# Sequence changes in a minibinder against a Bifidobacterium DUF4160 protein

The target was a DUF4160 domain-containing protein from Bifidobacterium.

Target sequence: MPEIFSFAGYSIYFTALDRDHGVHVHVAQGSRHDLARFVLNADGTVSLAHNKGGLSAKSIRRLQFFLTSNYGDVLAVWRMFFGDDYHFER

Starting binder sequence: SEDEEIAENFIRKINKYIMKIAKLIKEIRKNPGDKKAVKKAIKKIEKYRKMIPRIVELFEELLEED

Here is the predicted structure of the unmutated complex.
Amino acid sequence: MPEIFSFAGYSIYFTALDRDHGVHVHVAQGSRHDLARFVLNADGTVSLAHNKGGLSAKSIRRLQFFLTSNYGDVLAVWRMFFGDDYHFER
Amino acid sequence: SEDEEIAENFIRKINKYIMKIAKLIKEIRKNPGDKKAVKKAIKKIEKYRKMIPRIVELFEELLEED
Repeated sequence: MPEIFSFAGYSIYFTALDRDHGVHVHVAQGSRHDLARFVLNADGTVSLAHNKGGLSAKSIRRLQFFLTSNYGDVLAVWRMFFGDDYHFER
Repeated sequence: SEDEEIAENFIRKINKYIMKIAKLIKEIRKNPGDKKAVKKAIKKIEKYRKMIPRIVELFEELLEED
């Protein structure tokens, strides 16, 4: 799938394979994909699931800030693509 | 710059949550006797209100890193 958002040089996206999983997003930069994964929690917070791409701590905090402040918009796009029967891992 | 993008996102999103809460307050004022609608609006107000301190805290952490 194409990116949902662009922030600080990163692309934020999800794929068709993410259907039926808890609401989450992947981070890409250029041709580098799945650099990090963030989980949207039911309480409105966002947690880092992995940082296998080795993004700096500063970049991770910036991404967490962006995703938390855009929590409602991210969830709305997830619902648009996968439907209203979504769930949260936590 | 990334700093300007971060600050712009903060300002826009805080304003967005404040406006959502203000709209819900106006809805309550229009139909205060509709207890079901008022209860739903209050739940949404609490949901949006909780986001503001979370966003502020995360933004403050970014400022401290500079």

All structures and binding outcomes described here were computed, and none was measured.

(1) For the binder change D66N, the prediction was that binding went down. In the parent, here the starting design, the terminal D66 formed a salt bridge with target K58. Asparagine has a similar size but no charge, so loss of that pairing was a plausible cause, although the variant could not be placed reliably on the target.

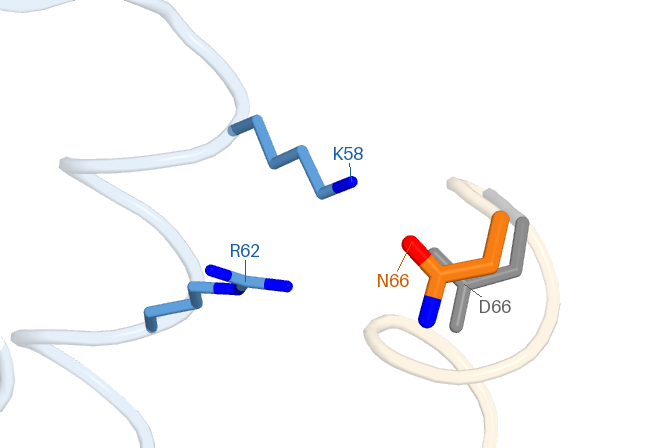
D66N, overlaid on the parent's pose, with the old side chain in gray, the new one in orange and target K58 and R62 in blue. Each close-up shows one of several predicted models, with close polar atoms joined by dashes; the discussion ignores those that don't recur across predictions.

(2) With I6T and E65L, the binder was predicted to grip the target worse. I6, in the binder's first helix, had rested against target F7, R62 and F65, while E65, in its terminal loop, paired with target R61. The variant had no dependable binding geometry. Either the smaller, more polar threonine or the missing charge could have been responsible.

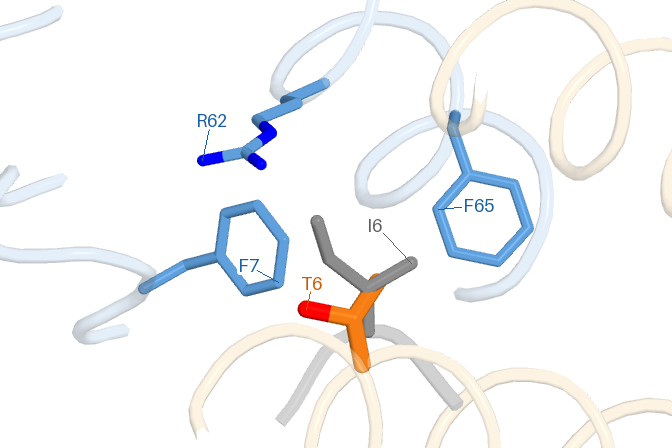
I6T, overlaid on the parent's pose, with target F7, R62 and F65.

(3) Under D3E and Y17L, the modelled interface became weaker. In the first helix, D3 had formed a salt bridge with target R62, and Y17 had only grazed target S69 and G72. Glutamate keeps the charge, and the variant's placement was uncertain, so the contacts did not explain the decline.

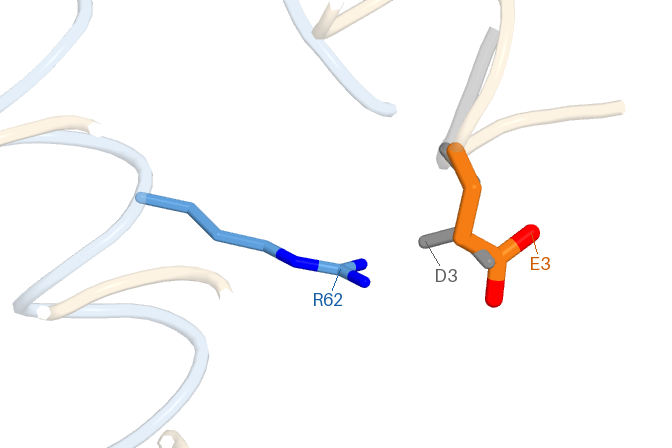
D3E, overlaid on the parent's pose, with target R62.

(4) The computed call for E65Q was reduced binding. Glutamine preserves the length of glutamate but cannot make its salt bridge with target R61. No trustworthy arrangement of the complex emerged, but this single change suggested that the negative charge itself mattered.

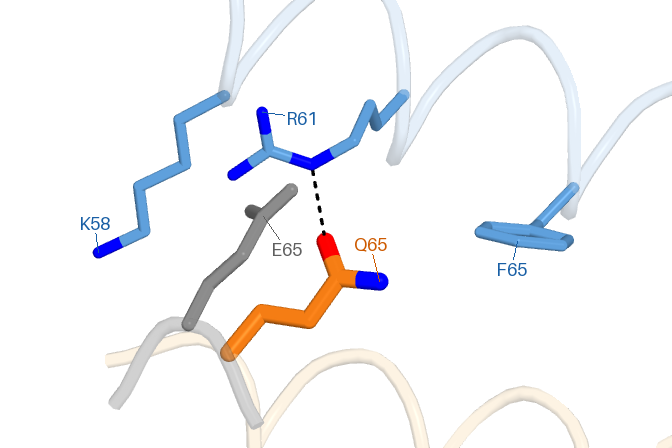
E65Q with target K58, R61 and F65.

(5) With K13G and L58Q, the predicted grip on the target was far better, and this variant became the parent. In the second helix, Q58 kept the leucine's contact with target F65 and T68, left target Q64 and added a hydrogen bond to T68. Its amide appeared to suit a site where an aromatic ring adjoins a hydroxyl group. G13 merely brushed target S69, giving up the lysine's hydrogen bond to target N70 and salt bridge with target D73. Elsewhere, binder Y17 gained a hydrogen bond to the backbone of target T68, and binder N9 and I55 met target F7 and T68, respectively. Binder E2 lost target A8, and D3 lost its salt bridge. Neither change could be credited alone.

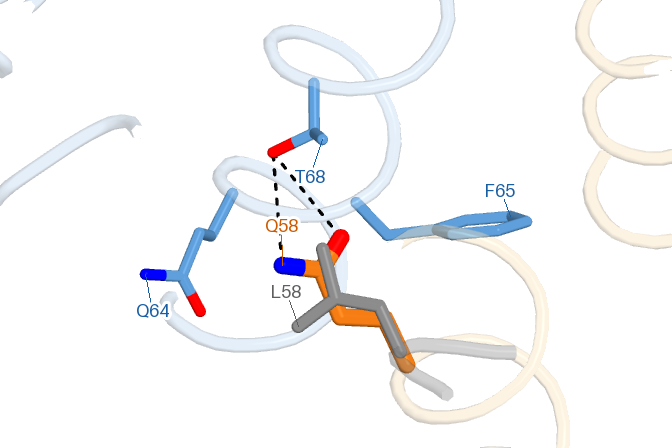
L58Q with target Q64, F65 and T68.

(6) Under E2F and F10T, the interface was predicted to become much weaker. Binder E2 had paired with target R62, and F10 had lain against target F65. The changes removed an acid and an aromatic ring from those respective sites, and either loss may explain why the variant found no convincing position.

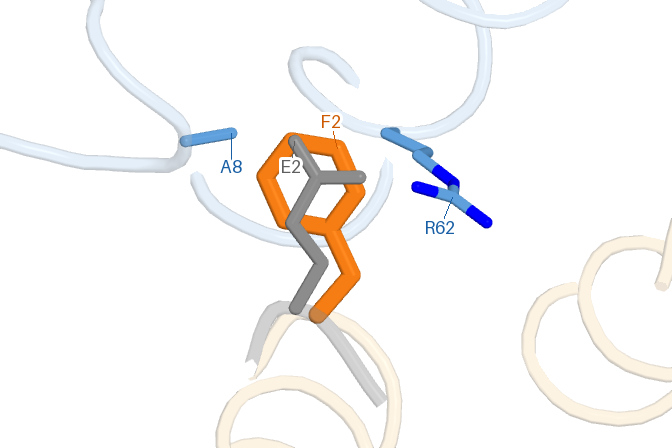
E2F with target A8 and R62.

(7) For E5V and N9Y, predicted binding was sharply down. E5 had touched target F7 and hydrogen-bonded to the backbone of target A8. N9 had nestled among target F7, F65 and F66 while hydrogen-bonding to target S69 and N70. The new contacts could not be assigned reliably, but valine lacks a polar group, and tyrosine was probably too bulky for the asparagine's site.

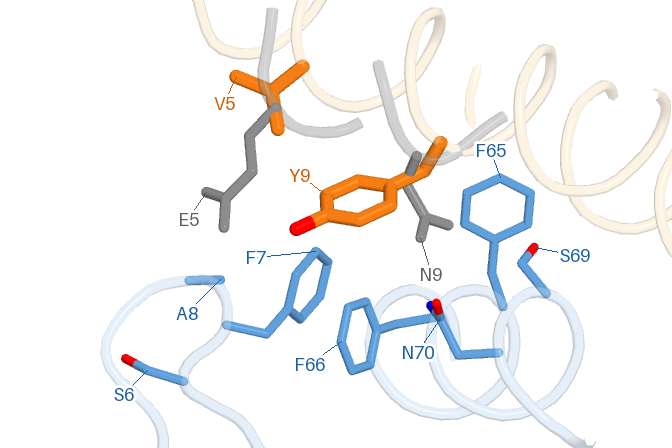
N9Y and E5V with target S6, F7, A8, F65, F66, S69 and N70.

(8) With Q58H and D66Q, the binder was expected to hold the target far less well. H58 lay against target Q64, F65 and T68, but neither it nor binder Y17 retained a hydrogen bond to T68. Q66 lost the salt bridge with target K58 and only skimmed target R62. Polar losses at either site could have contributed.

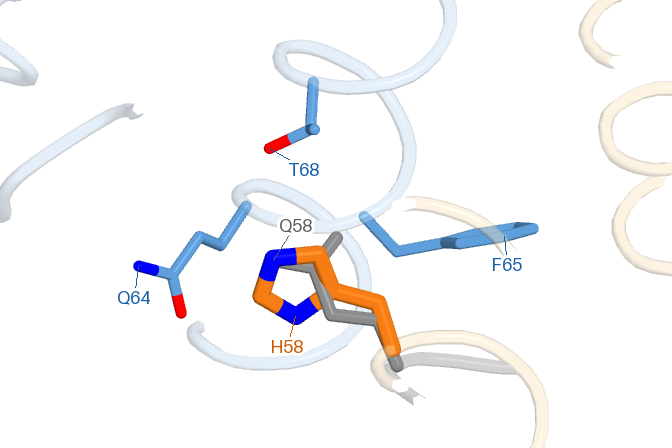
Q58H with target Q64, F65 and T68.

(9) Under L62I, the computed interface became stronger, and the change was carried into the parent alongside K13G and L58Q. Near the end of the second helix, I62 touched target R61, R62 and F65, just as leucine had. However, binder E65 gained a salt bridge with target R62, and the backbone of binder D66 gained a hydrogen bond to target K58. Isoleucine branches closer to the main chain, which may have positioned the acidic tail more favorably.

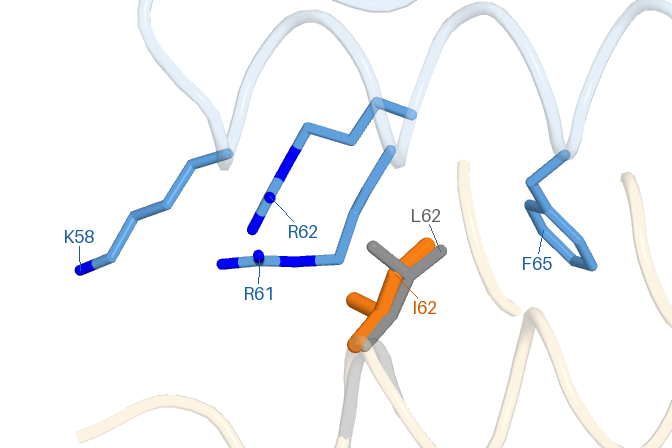
L62I with target K58, R61, R62 and F65.

(10) The call for R54L was that predicted binding stayed about level, and the parent was kept. In the second helix, R54 had hydrogen-bonded to the backbone of target D43 and touched target T45. L54 instead met target T68, which binder M51 and I55 no longer contacted. Binder K47 reached target D43 and the backbone of target A42, possibly offsetting these losses.

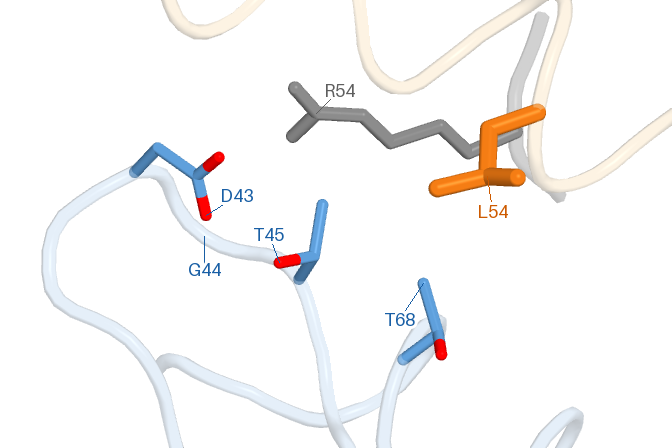
R54L with target D43, G44, T45 and T68.

(11) With E5Q, the modelled grip worsened. E5 had rested on target F7 and hydrogen-bonded to the backbone of target A8, whereas Q5 scarcely reached either. Binder Q58 gained target Q64, but I55 lost target T68 and D66 lost its hydrogen bond to target K58. A carboxylate is a stronger hydrogen-bond acceptor than an amide, which may have suited this target loop.

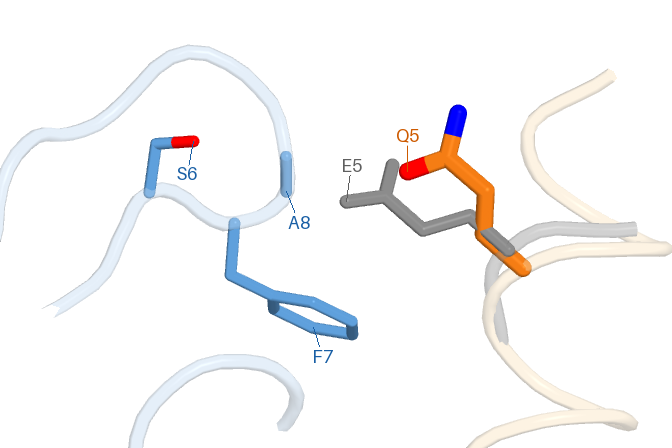
E5Q with target S6, F7 and A8.

(12) Under K16R and Q58L, the predicted interface weakened. In the first helix, R16 kept the salt bridge with target D73 but moved its hydrogen bond from target N70 to the backbone of target S69. L58 contacted target Q64, F65 and T68 without the glutamine's hydrogen bond, and binder Y17 and N9 lost theirs to target T68 and S69, respectively. This was consistent with a benefit from Q58, although K16R confounded the comparison.

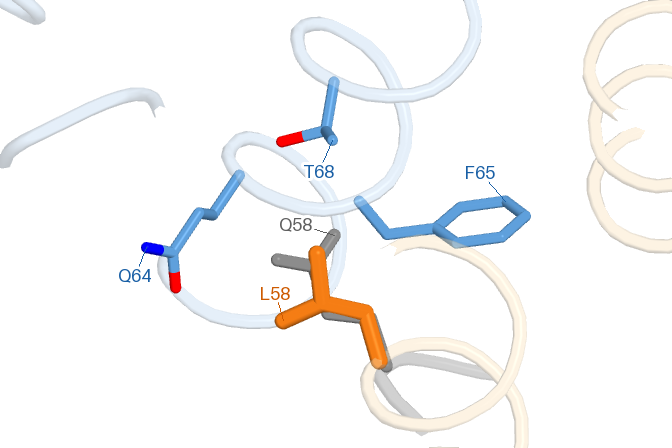
Q58L with target Q64, F65 and T68.

(13) For I55K, computed binding fell steeply. I55, in the second helix, had sat against target T68 and S69, and the variant had no reliable placement. A long, charged lysine was probably hard to accommodate where a compact nonpolar side chain had met the target helix.

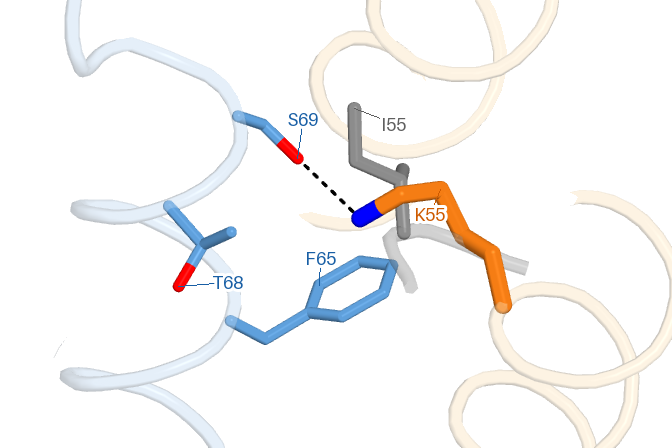
I55K with target F65, T68 and S69.

(14) With E65L, the binder was predicted to grip less well. L65 still touched target R61, but the salt bridges with target R61 and R62 were gone, as was contact with target K58. Binder D66 exchanged its hydrogen bond to K58 for a salt bridge with R62, apparently without compensating. As in round 4, this basic patch seemed to prefer an acid at binder position 65.

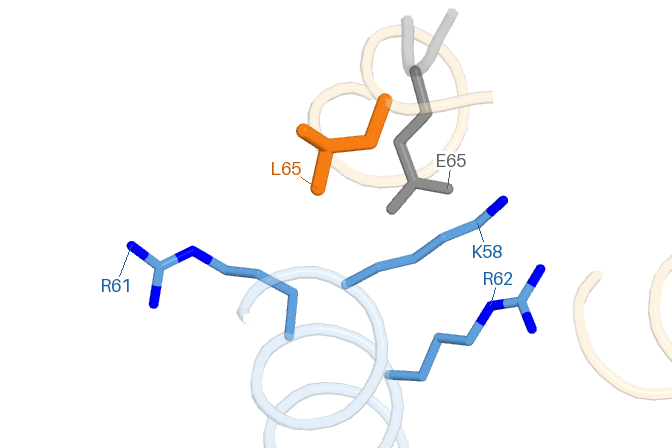
E65L with target K58, R61 and R62.

(15) Under K16R and I62L, the modelled interface became far weaker. R16 kept the lysine's bonds to target N70 and D73, and L62 still lay against target R61, R62 and F65. Binder E65 lost its salt bridge with target R62, reversing a gain from round 9. That fitted a preference for isoleucine, but the contacts did not account for the size of the drop.

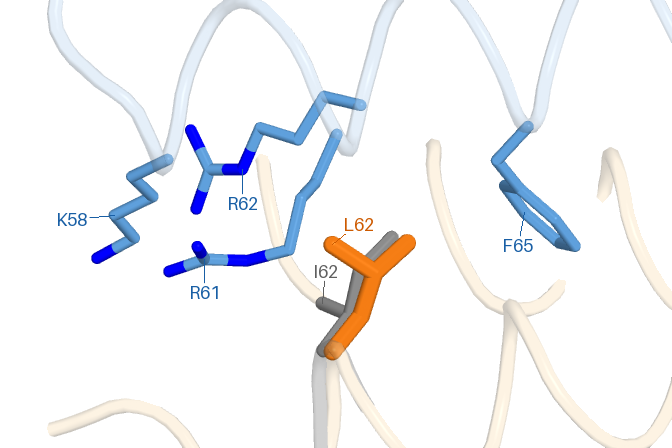
I62L with target K58, R61, R62 and F65.

(16) The prediction for I55N and F59I was a large fall in binding. I55 had covered target T68 and S69, and F59, a helical turn away, had leaned on target F65. The variant's position was uncertain. Loss of nonpolar surface at position 55 would agree with round 13, but removal of the aromatic ring may also have mattered.

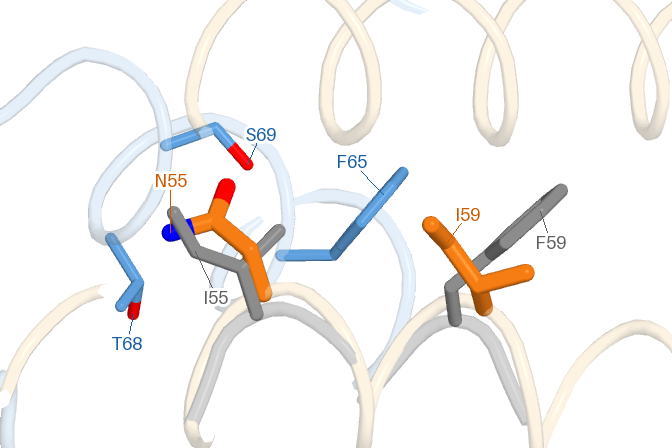
I55N and F59I, overlaid on the parent's pose, with target F65, T68 and S69.

(17) With Q58Y, the expected grip was much worse. Y58 contacted target Q64, F65 and T68 but lacked the hydrogen bond to T68, and binder K16 lost its hydrogen bond to target N70. Like histidine and leucine, tyrosine occupied the site without reproducing the glutamine's bond, suggesting that packing alone was no substitute.

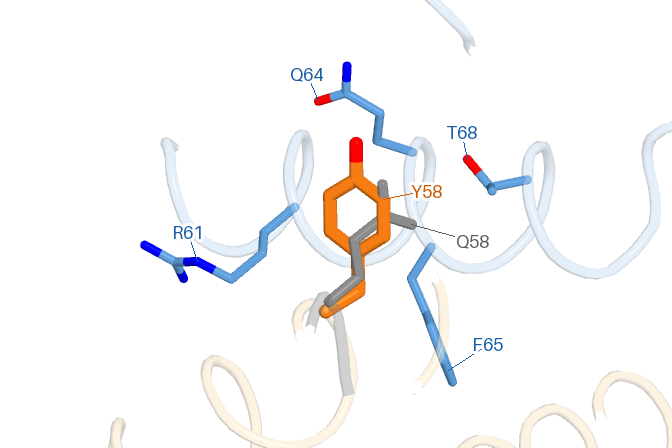
Q58Y with target R61, Q64, F65 and T68.

(18) Under R12Q and I62M, the computed interface weakened greatly. R12, in the first helix, had formed a hydrogen bond to target N70 and a salt bridge with target D73, whereas the neutral Q12 made no lasting contact. M62 kept target R62 and F65 but lost target R61. Binder E65 no longer paired with target R62, and D66 traded its hydrogen bond to target K58 for a salt bridge. The effects of the lost charge and the more flexible methionine could not be separated.

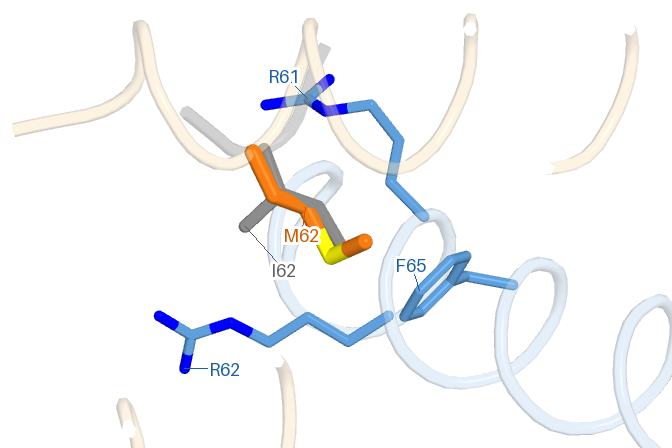
I62M with target R61, R62 and F65.

(19) For E61I and I62V, predicted binding was far lower. I61 settled against target R61, which E61 had hardly reached, but the shorter V62 lost that residue while keeping target R62 and F65. Binder K16 lost its hydrogen bond to target N70, and E65 again lost its salt bridge with target R62. Valine may have been too small to support the tail, although E61I also removed an acid near a basic surface.

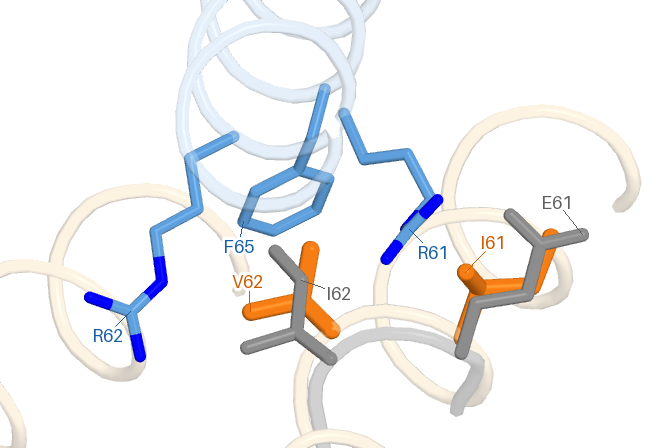
I62V and E61I with target R61, R62 and F65.

The best design was that of round 9, carrying K13G, L58Q and L62I. It was predicted to bind far better than the starting design, and its interface was modelled with confidence.

Final binder sequence: SEDEEIAENFIRGINKYIMKIAKLIKEIRKNPGDKKAVKKAIKKIEKYRKMIPRIVEQFEEILEED

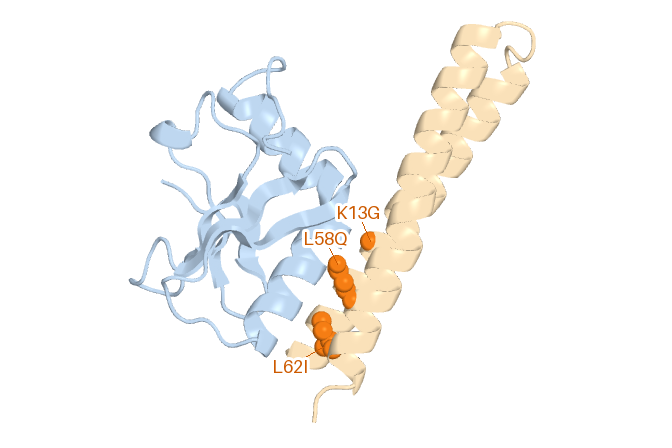
The final complex, with the target in pale blue, the binder in pale orange and the side chains that differ from the start as orange spheres.

Overall, the predictions favored a nonpolar center bordered by specific polar contacts. Binder I6, F10, F59 and I62 gathered around target F65, and the nonpolar I55 covered target T68 and S69. Of these, only positions 55 and 62 were changed in isolation, and isoleucine was preferred at each. Beside this center, the models favored hydrogen-bonding side chains: glutamate at binder position 5 for the backbone of target A8, a small amide at 9 for target S69 and N70, and glutamine at 58 for target T68, supported by binder Y17. At the edges they favored complementary charge, with binder E2, E65 and D66 facing the patch of target K58, R61 and R62, and binder R12 and K16 facing target D73. Binder position 54 tolerated leucine, and the separate value of G13 remained unknown.

The predictions argued against neutralizing binder E5 or the acidic tail, placing lysine at position 55, or putting an aromatic ring at 58. Less directly, through paired changes, they also disfavored bulk at position 9, loss of the aromatic rings at 10 and 59, and methionine or valine at 62.